# A helical minibinder against a CopY family repressor

A tryptophan marks one end of the binding site on this bacterial CopY family transcriptional repressor. Charged side chains lie around it, and a strip rich in leucine leads away along a helix. All structures and outcomes here are computed, and none has been measured.

Target sequence: MKGIRFRPEQQGLRAALFDLEADIMEVVWAQGWQEFAVADVQRVLEREREIAYTTVMTTLGRLHDKGLLDRVRDGRRYLYRPRMSRAAFTETMARELLGSLSGLGHEQALALLVDQVAESDAEELRKLEALIRKRKRELQR

Starting binder: SIKKFRKKLVKELEKQLKEVRKLRKEAIANKQKRILKIVEKVIKVALEALEAAENGKGSKEKLKKIAHIIKQIKYLLKFISGDIKEEREKRKQ

The predicted pose of the binder on its target:
């Protein structure tokens, strides 16, 4: 099984499509479905917004391609199954989010290394937090 | 303008920090060590992204990357909130 990659520039993800992907996964996990169809997802989403069947279908296909869903053929349609729990996904997202610091530049790559040191010391995290808030206040003067 | 865009990103990062600190308090109160570790990673990323935005030296490309990070944080916070609730319900059973 390939890992989950959330790199918008490389995967062509747009804000709207990422929003819908996240909404669909939350629906799947909240409903507790072990197996579901496009119509099941559409029905839940339609409680709060208009959304076309084909939009849900395409988004589920993308989630499958990203490794978040398995699918099996059921005649002329697919049935989908979540590959991972919300807990496993949040851990994966957090790891990839932390890795995205290297894309911001040298200082942020060093901050990733500092995070490994500060993981055993929540006091250092609070100190960094306070320092940034103080600097923000100074810059706003 | 780039200056206006930077200020918008700073405001949004501060908003997300406020939200993730609420989740941190909840995870601590619930003694959810796994979730707390996830929350602490989010706080670290938000703080570093905030510093990068406030330095004033970021290119338009860097600011776009910060905007993407903010969106990732926003969705991760929703999933973390779901995790907190789900673990609480499992403890009641």
């Amino acid at each position: 099984m390939k890992g989950i990659r959330f790199r918008p520039e490389q995967q062509g993800l747009r804000a709207a499509l990422f929003d819908l992907e996240a909404d669909i996964m939350e629906v799947v996990w909240a409903q507790g479905w072990q197996e579901f169809a496009v119509a099941d997802v559409q029905r839940v989403l339609e409680r709060e917004r208009e959304i076309a069947y084909t939009t849900v279908m395409t988004t589920l296909g993308r989630l499958h391609d990203k490794g978040l869903l398995d699918r099996v053929r059921d005649g002329r349609r697919y049935l989908y199954r979540p590959r991972m729990s919300r807990a496993a996904f949040t851990e994966t997202m957090a790891r990839e989010l932390l890795g995205s610091l290297s894309g911001l530049g040298h200082e942020q790559a060093l901050a990733l290394l500092v995070d490994q040191v500060a993981e055993s010391d929540a006091e250092e995290l609070r100190k960094l937090e306070a320092l940034i808030r103080k600097r923000k206040r100074e810059l706003q003067r | 303008s780039i200056k206006k865009f930077r200020k918008k990103l700073v405001k949004e990062l501060e908003k997300q920090l406020k939200e993730v600190r609420k989740l941190r308090k909840e995870a601590i109160a619930n003694k959810q060590k796994r979730i707390l570790k996830i929350v602490e990673k989010v706080i670290k990323v938000a703080l570093e992204a905030l510093e990068a935005a406030e330095n004033g030296k970021g290119s338009k490309e860097k600011l776009k990357k910060i905007a993407h990070i903010i969106k990732q944080i926003k969705y991760l916070l929703k999933f973390i909130s779901g995790d907190i609730k789900e673990e609480r319900e499992k403890r009641k059973q």

The binder meets the target with helices 2 and 3, resting its Phe79 against that tryptophan, Trp29. Each step modifies the incumbent, the best design so far, and is compared with it.

## The interface rim and outer surface

Step 1, E48A, leaves predicted binding unchanged. Glu48 on binder helix 2 lies against target Leu101 and Ala111, while alanine reaches only Leu101. The carboxylate apparently adds little beside these nonpolar residues, and the starting design remains the incumbent.

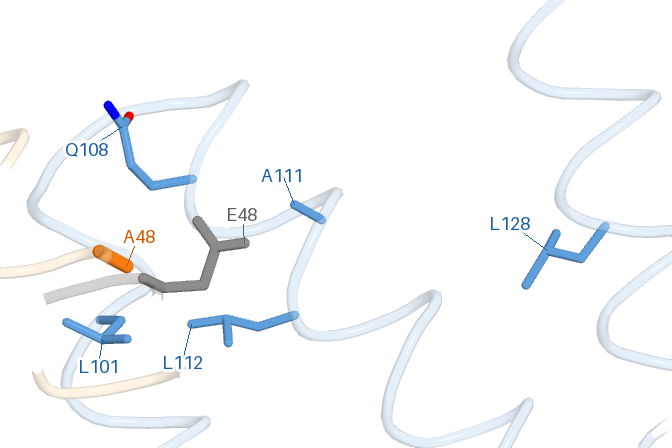
E48A near target Leu101 and Ala111, with the old side chain gray, the new one orange and target residues blue. Dashes in these pictures mark polar contacts in a single prediction; only those that persist from model to model count as bonds in the text.

Step 2 tries E14Q, and the predicted effect is neutral. Removing this charge from binder helix 1 probably matters little because neither side chain keeps contact with the target.

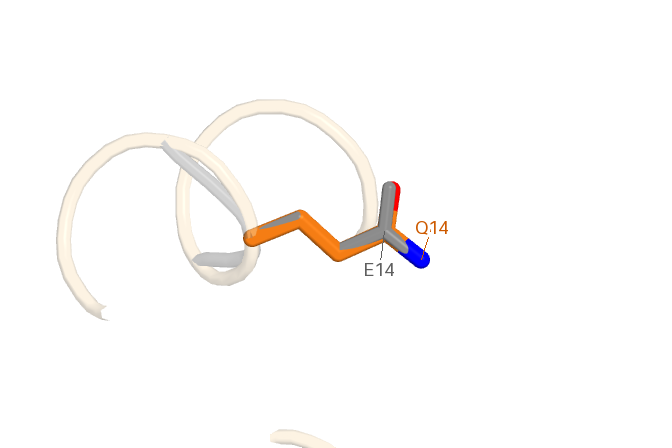
E14Q, with the old binder overlaid on the new pose and no target residue near enough to draw.

With Y75I in step 3, predicted affinity holds level. Tyr75 on binder helix 3 touches target Phe18, Asp19 and Ala22 and hydrogen bonds to Asp19. Isoleucine trades these for Leu17 and Met93, while binder Arg34 loses its salt bridge to target Glu91. New nonpolar packing may offset the losses. Tyrosine stays.

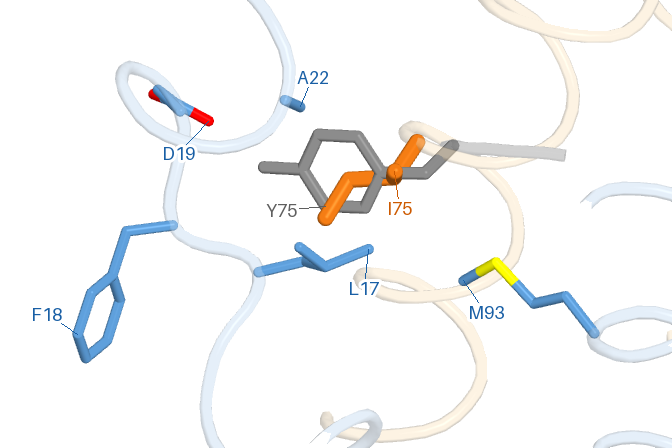
Y75I among target Leu17, Phe18, Asp19, Ala22 and Met93.

Step 4, R24E, makes no appreciable difference to predicted binding. The charge reversal falls on binder helix 1, where neither residue has a lasting target partner.

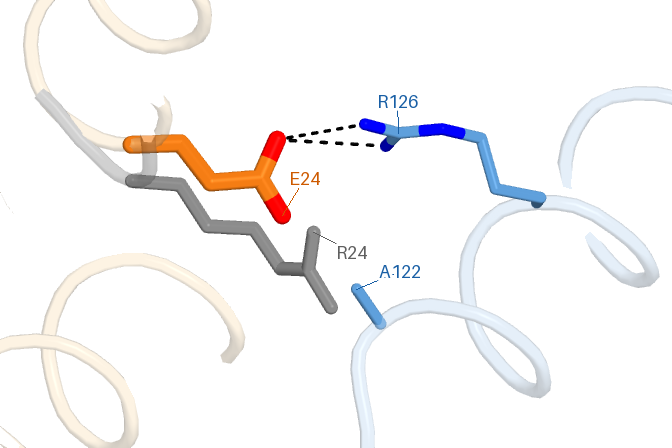
R24E with target Ala122 and Arg126.

## The charged side chains of helix 2

In step 5, R34N leaves predicted affinity unchanged. Binder Arg34 contacts target Ala87 and pairs with Glu91, and the shorter, neutral asparagine does neither. The binder shifts, bringing its Lys71 and Tyr75 against target Phe6, which may compensate.

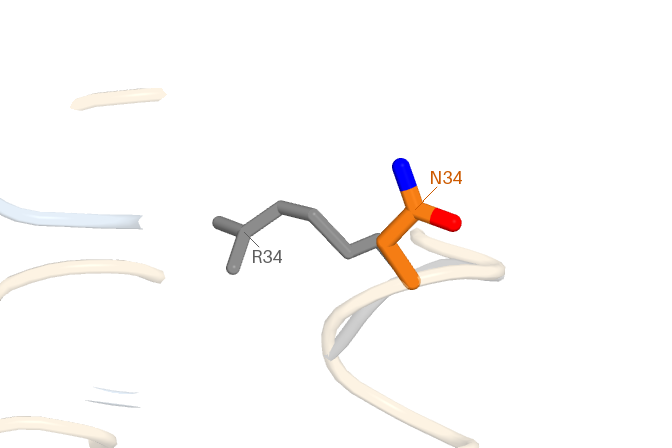
R34N, with the old binder superimposed on the new pose and no target residue in drawing range.

Step 6 combines E40L+K41R+E86R, with a neutral predicted effect. Binder positions 40 and 41 lose their glancing contacts as the pose moves. On helix 3, binder Glu86 pairs with target Arg86, whereas the replacement arginine pairs with target Glu26 but sits near the like charge of target Arg86. Attraction and repulsion may cancel, though no substitution is isolated.

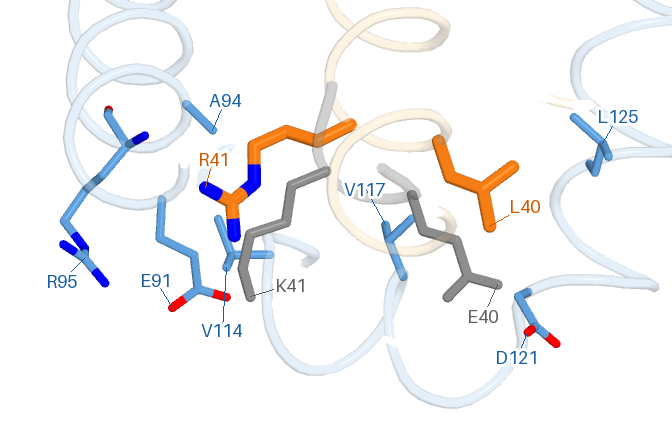
K41R and E40L with target Glu91, Ala94, Arg95 and Leu125.

Step 7 introduces E51W, and predicted binding stays about the same. Binder Glu51 only grazes target Ile132, while the large indole lies against Glu107, Ile132 and Arg135. Extra contact at this margin seems to be worth little.

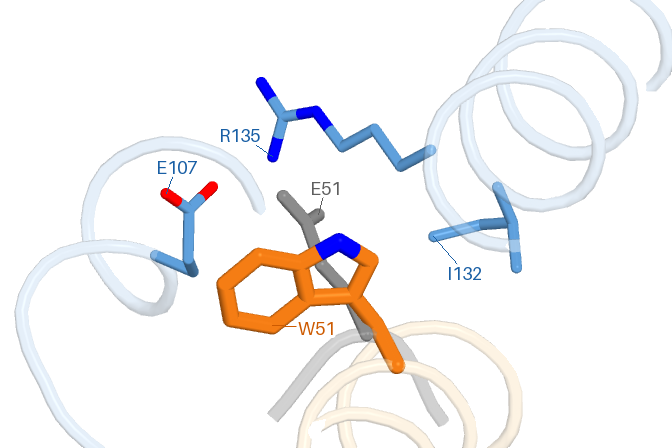
E51W beside target Glu107, Ile132 and Arg135.

E51N, in step 8, also leaves predicted affinity level. Asparagine rests against target Ile132. Since acidic, aromatic and small polar residues fare alike, the position appears permissive. The starting design is still the incumbent.

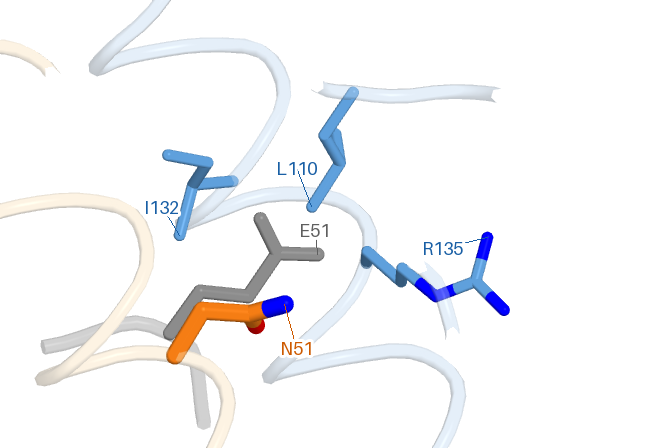
E51N beside target Leu110, Ile132 and Arg135.

## The helix ends near target Glu91 and Arg86

Step 9 makes N30P, and predicted binding is improved. Neither residue, early in binder helix 2, holds a target contact, but the pose changes. Binder Lys31 takes over the salt bridge to target Glu91 from Arg34, and binder Ile35 settles against target Glu91 and Ala94. Proline restricts the backbone and often suits a helix's first turn, so it may act by repositioning its neighbours. Pro30 is carried forward.

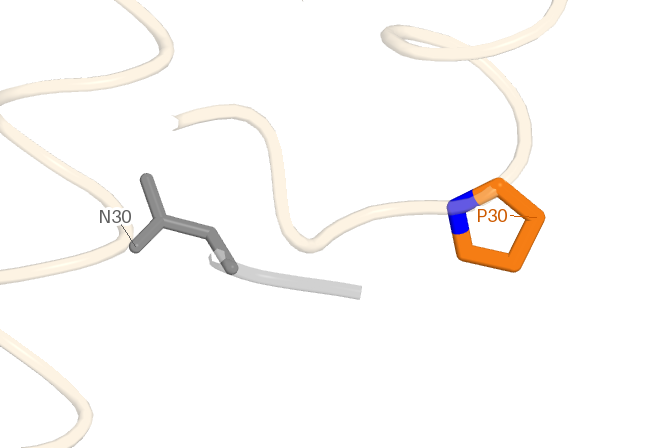
N30P, with the old binder laid over the new pose and no target residue close enough to show.

In step 10, G82A increases predicted affinity. Gly82 on binder helix 3 makes a backbone hydrogen bond to target Arg86, whereas alanine nestles against that residue. The added methyl group and alanine's stronger helical preference are both plausible causes. Ala82 joins the incumbent.

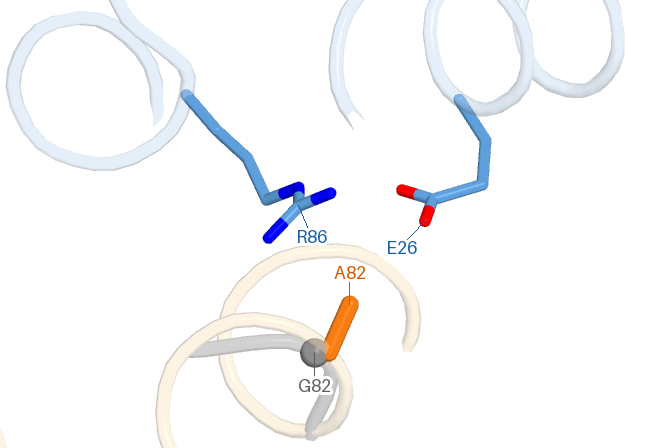
G82A with target Glu26 and Arg86.

## The leucine strip and its flanks

Step 11, I38L, has a neutral predicted effect. Both isomers on binder helix 2 touch target Leu98, with leucine exchanging Gln116 for Leu112. Nonpolar bulk may matter more here than branching, and Ile38 stays.

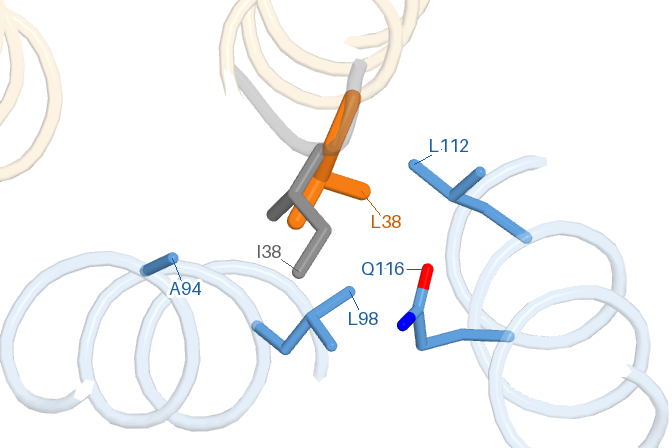
I38L among target Ala94, Leu98, Leu112 and Gln116.

With H68F in step 12, predicted binding is unchanged. His68 on binder helix 3 just brushes target Ser100. Phenylalanine meets Ala16 instead, perhaps too small a surface to reward a whole ring. The substitution is not kept.

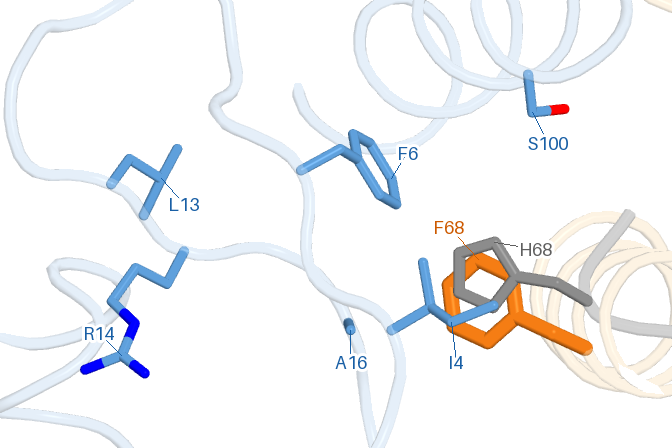
H68F with target Phe6, Leu13, Ala16 and Ser100.

Step 13 tests F5M+A49I+K64E, and predicted affinity holds steady. Binder positions 5 and 64 have no lasting target contact before or after. Ile49 on helix 2 reaches target Leu104 and His106, where alanine only skims Leu104. Elsewhere a hydrogen bond to target Ser100 and a salt bridge to Asp19 disappear, possibly cancelling the gain. The incumbent stands.

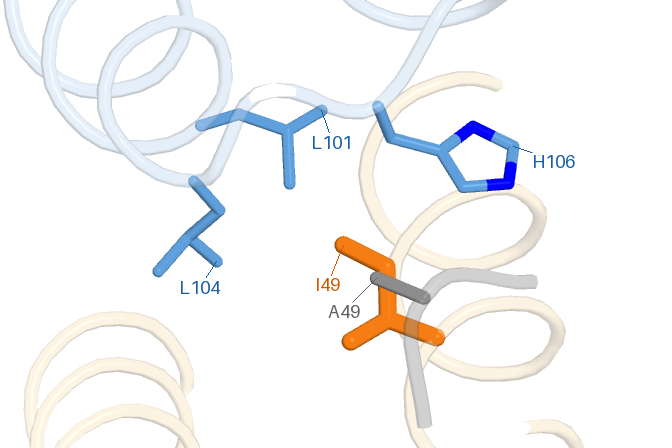
A49I near target Leu101, Leu104 and His106.

A82V, step 14, leaves predicted binding where it is. Valine leans on target Arg86 just as alanine does, and its extra bulk finds no new partner. Ala82 is retained.

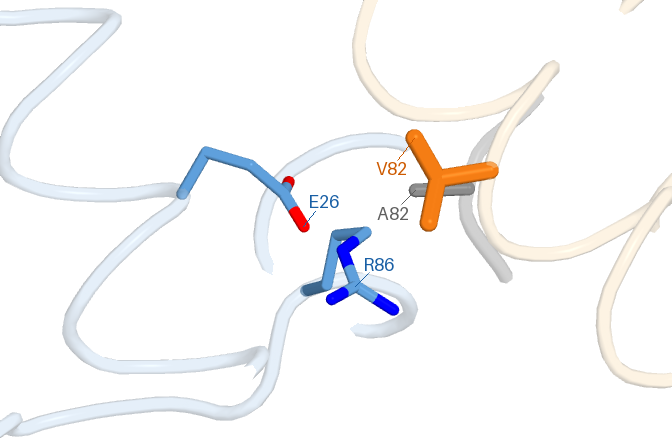
A82V with target Glu26 and Arg86.

Step 15 combines K31Q+V45L+H68F, and the predicted effect is positive. Binder Gln31 replaces the salt bridge to target Glu91 with a hydrogen bond and touches Ala87. Binder Leu45 keeps valine's contact with target Leu101 but loses Leu112. In the shifted pose, binder Phe68 sits among target Phe6, Pro8, Leu13, Ala16 and Phe18, a nonpolar cluster well suited to an aromatic ring.

Because H68F alone is neutral, the other substitutions may help seat the ring, or may contribute in their own right. The credit belongs to the set, and all three enter the incumbent.

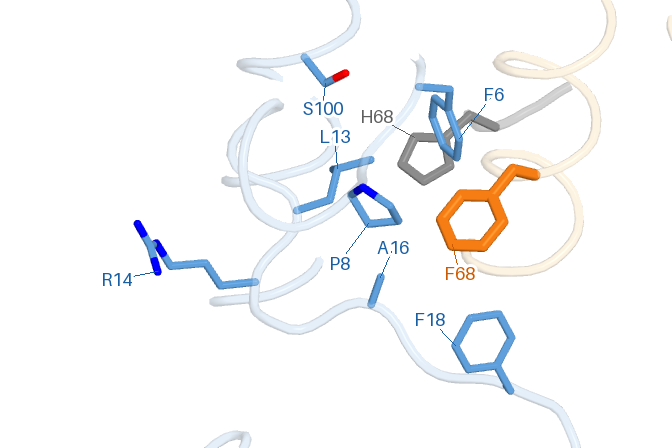
H68F among target Phe6, Pro8, Leu13, Ala16 and Phe18.

Step 16 makes K41L, and predicted affinity decreases. Lys41 on binder helix 2 lies along target Leu98, whereas leucine engages Leu113, Leu128 and Ile132. The binder moves, and its Ile38 leaves target Ala94 and Arg95. A competing hydrophobic patch may be drawing helix 2 away from a better position. Lys41 stays.

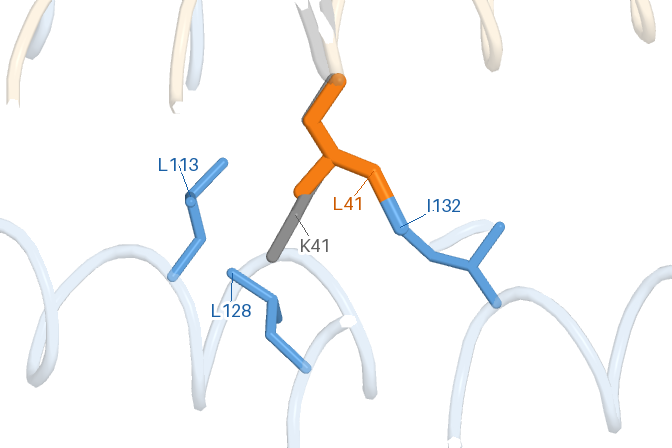
K41L with target Leu113, Leu128 and Ile132, the old binder overlaid on the new pose.

## The whole interface

The best design is the one from step 15, carrying N30P+K31Q+V45L+H68F+G82A. Its predicted binding is greatly improved over the start, and its interface is modelled with confidence.

Final binder: SIKKFRKKLVKELEKQLKEVRKLRKEAIAPQQKRILKIVEKVIKLALEALEAAENGKGSKEKLKKIAFIIKQIKYLLKFISADIKEEREKRKQ

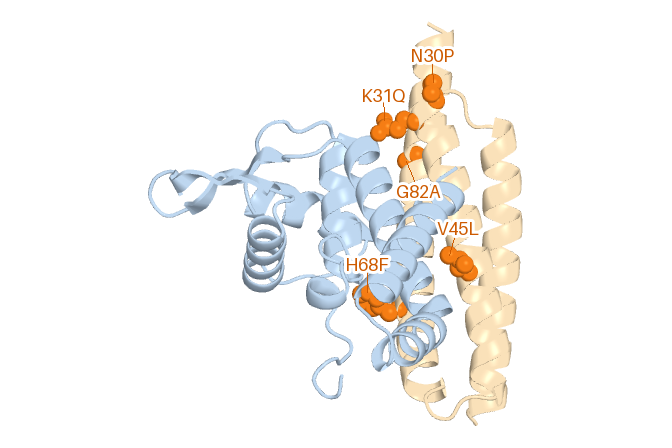
The final complex, with the target pale blue, the binder pale orange and side chains that differ from the start as orange spheres.

The predictions favor a continuous aliphatic face over the target helix from Thr90 to Leu104, supplied by binder Ile35, Ile38, Val42, Leu45, Ile66, Ile69 and Leu76. Aromatic residues line helix 3 alongside it. Phe79 meets target Trp29 and Phe89, although no step varies it. Tyr75 meets target Phe18 and Asp19, with isoleucine a comparable alternative in the starting design. Phe68 fills the target's N-terminal cluster when accompanied by Gln31 and Leu45.

At the helix ends, the predictions favor proline at binder position 30, and alanine or valine over glycine at 82. Polar partners complete the modelled rim: binder Gln31 and Arg34 with target Glu91, binder Lys78 with target Asp23, and binder Glu86 with target Arg86.

The substitutions tried on helix 1 and at binder positions 48 and 51 offer no predicted gain. The one to avoid is leucine at binder position 41, where new hydrophobic contact comes with a displaced helix and reduced predicted binding.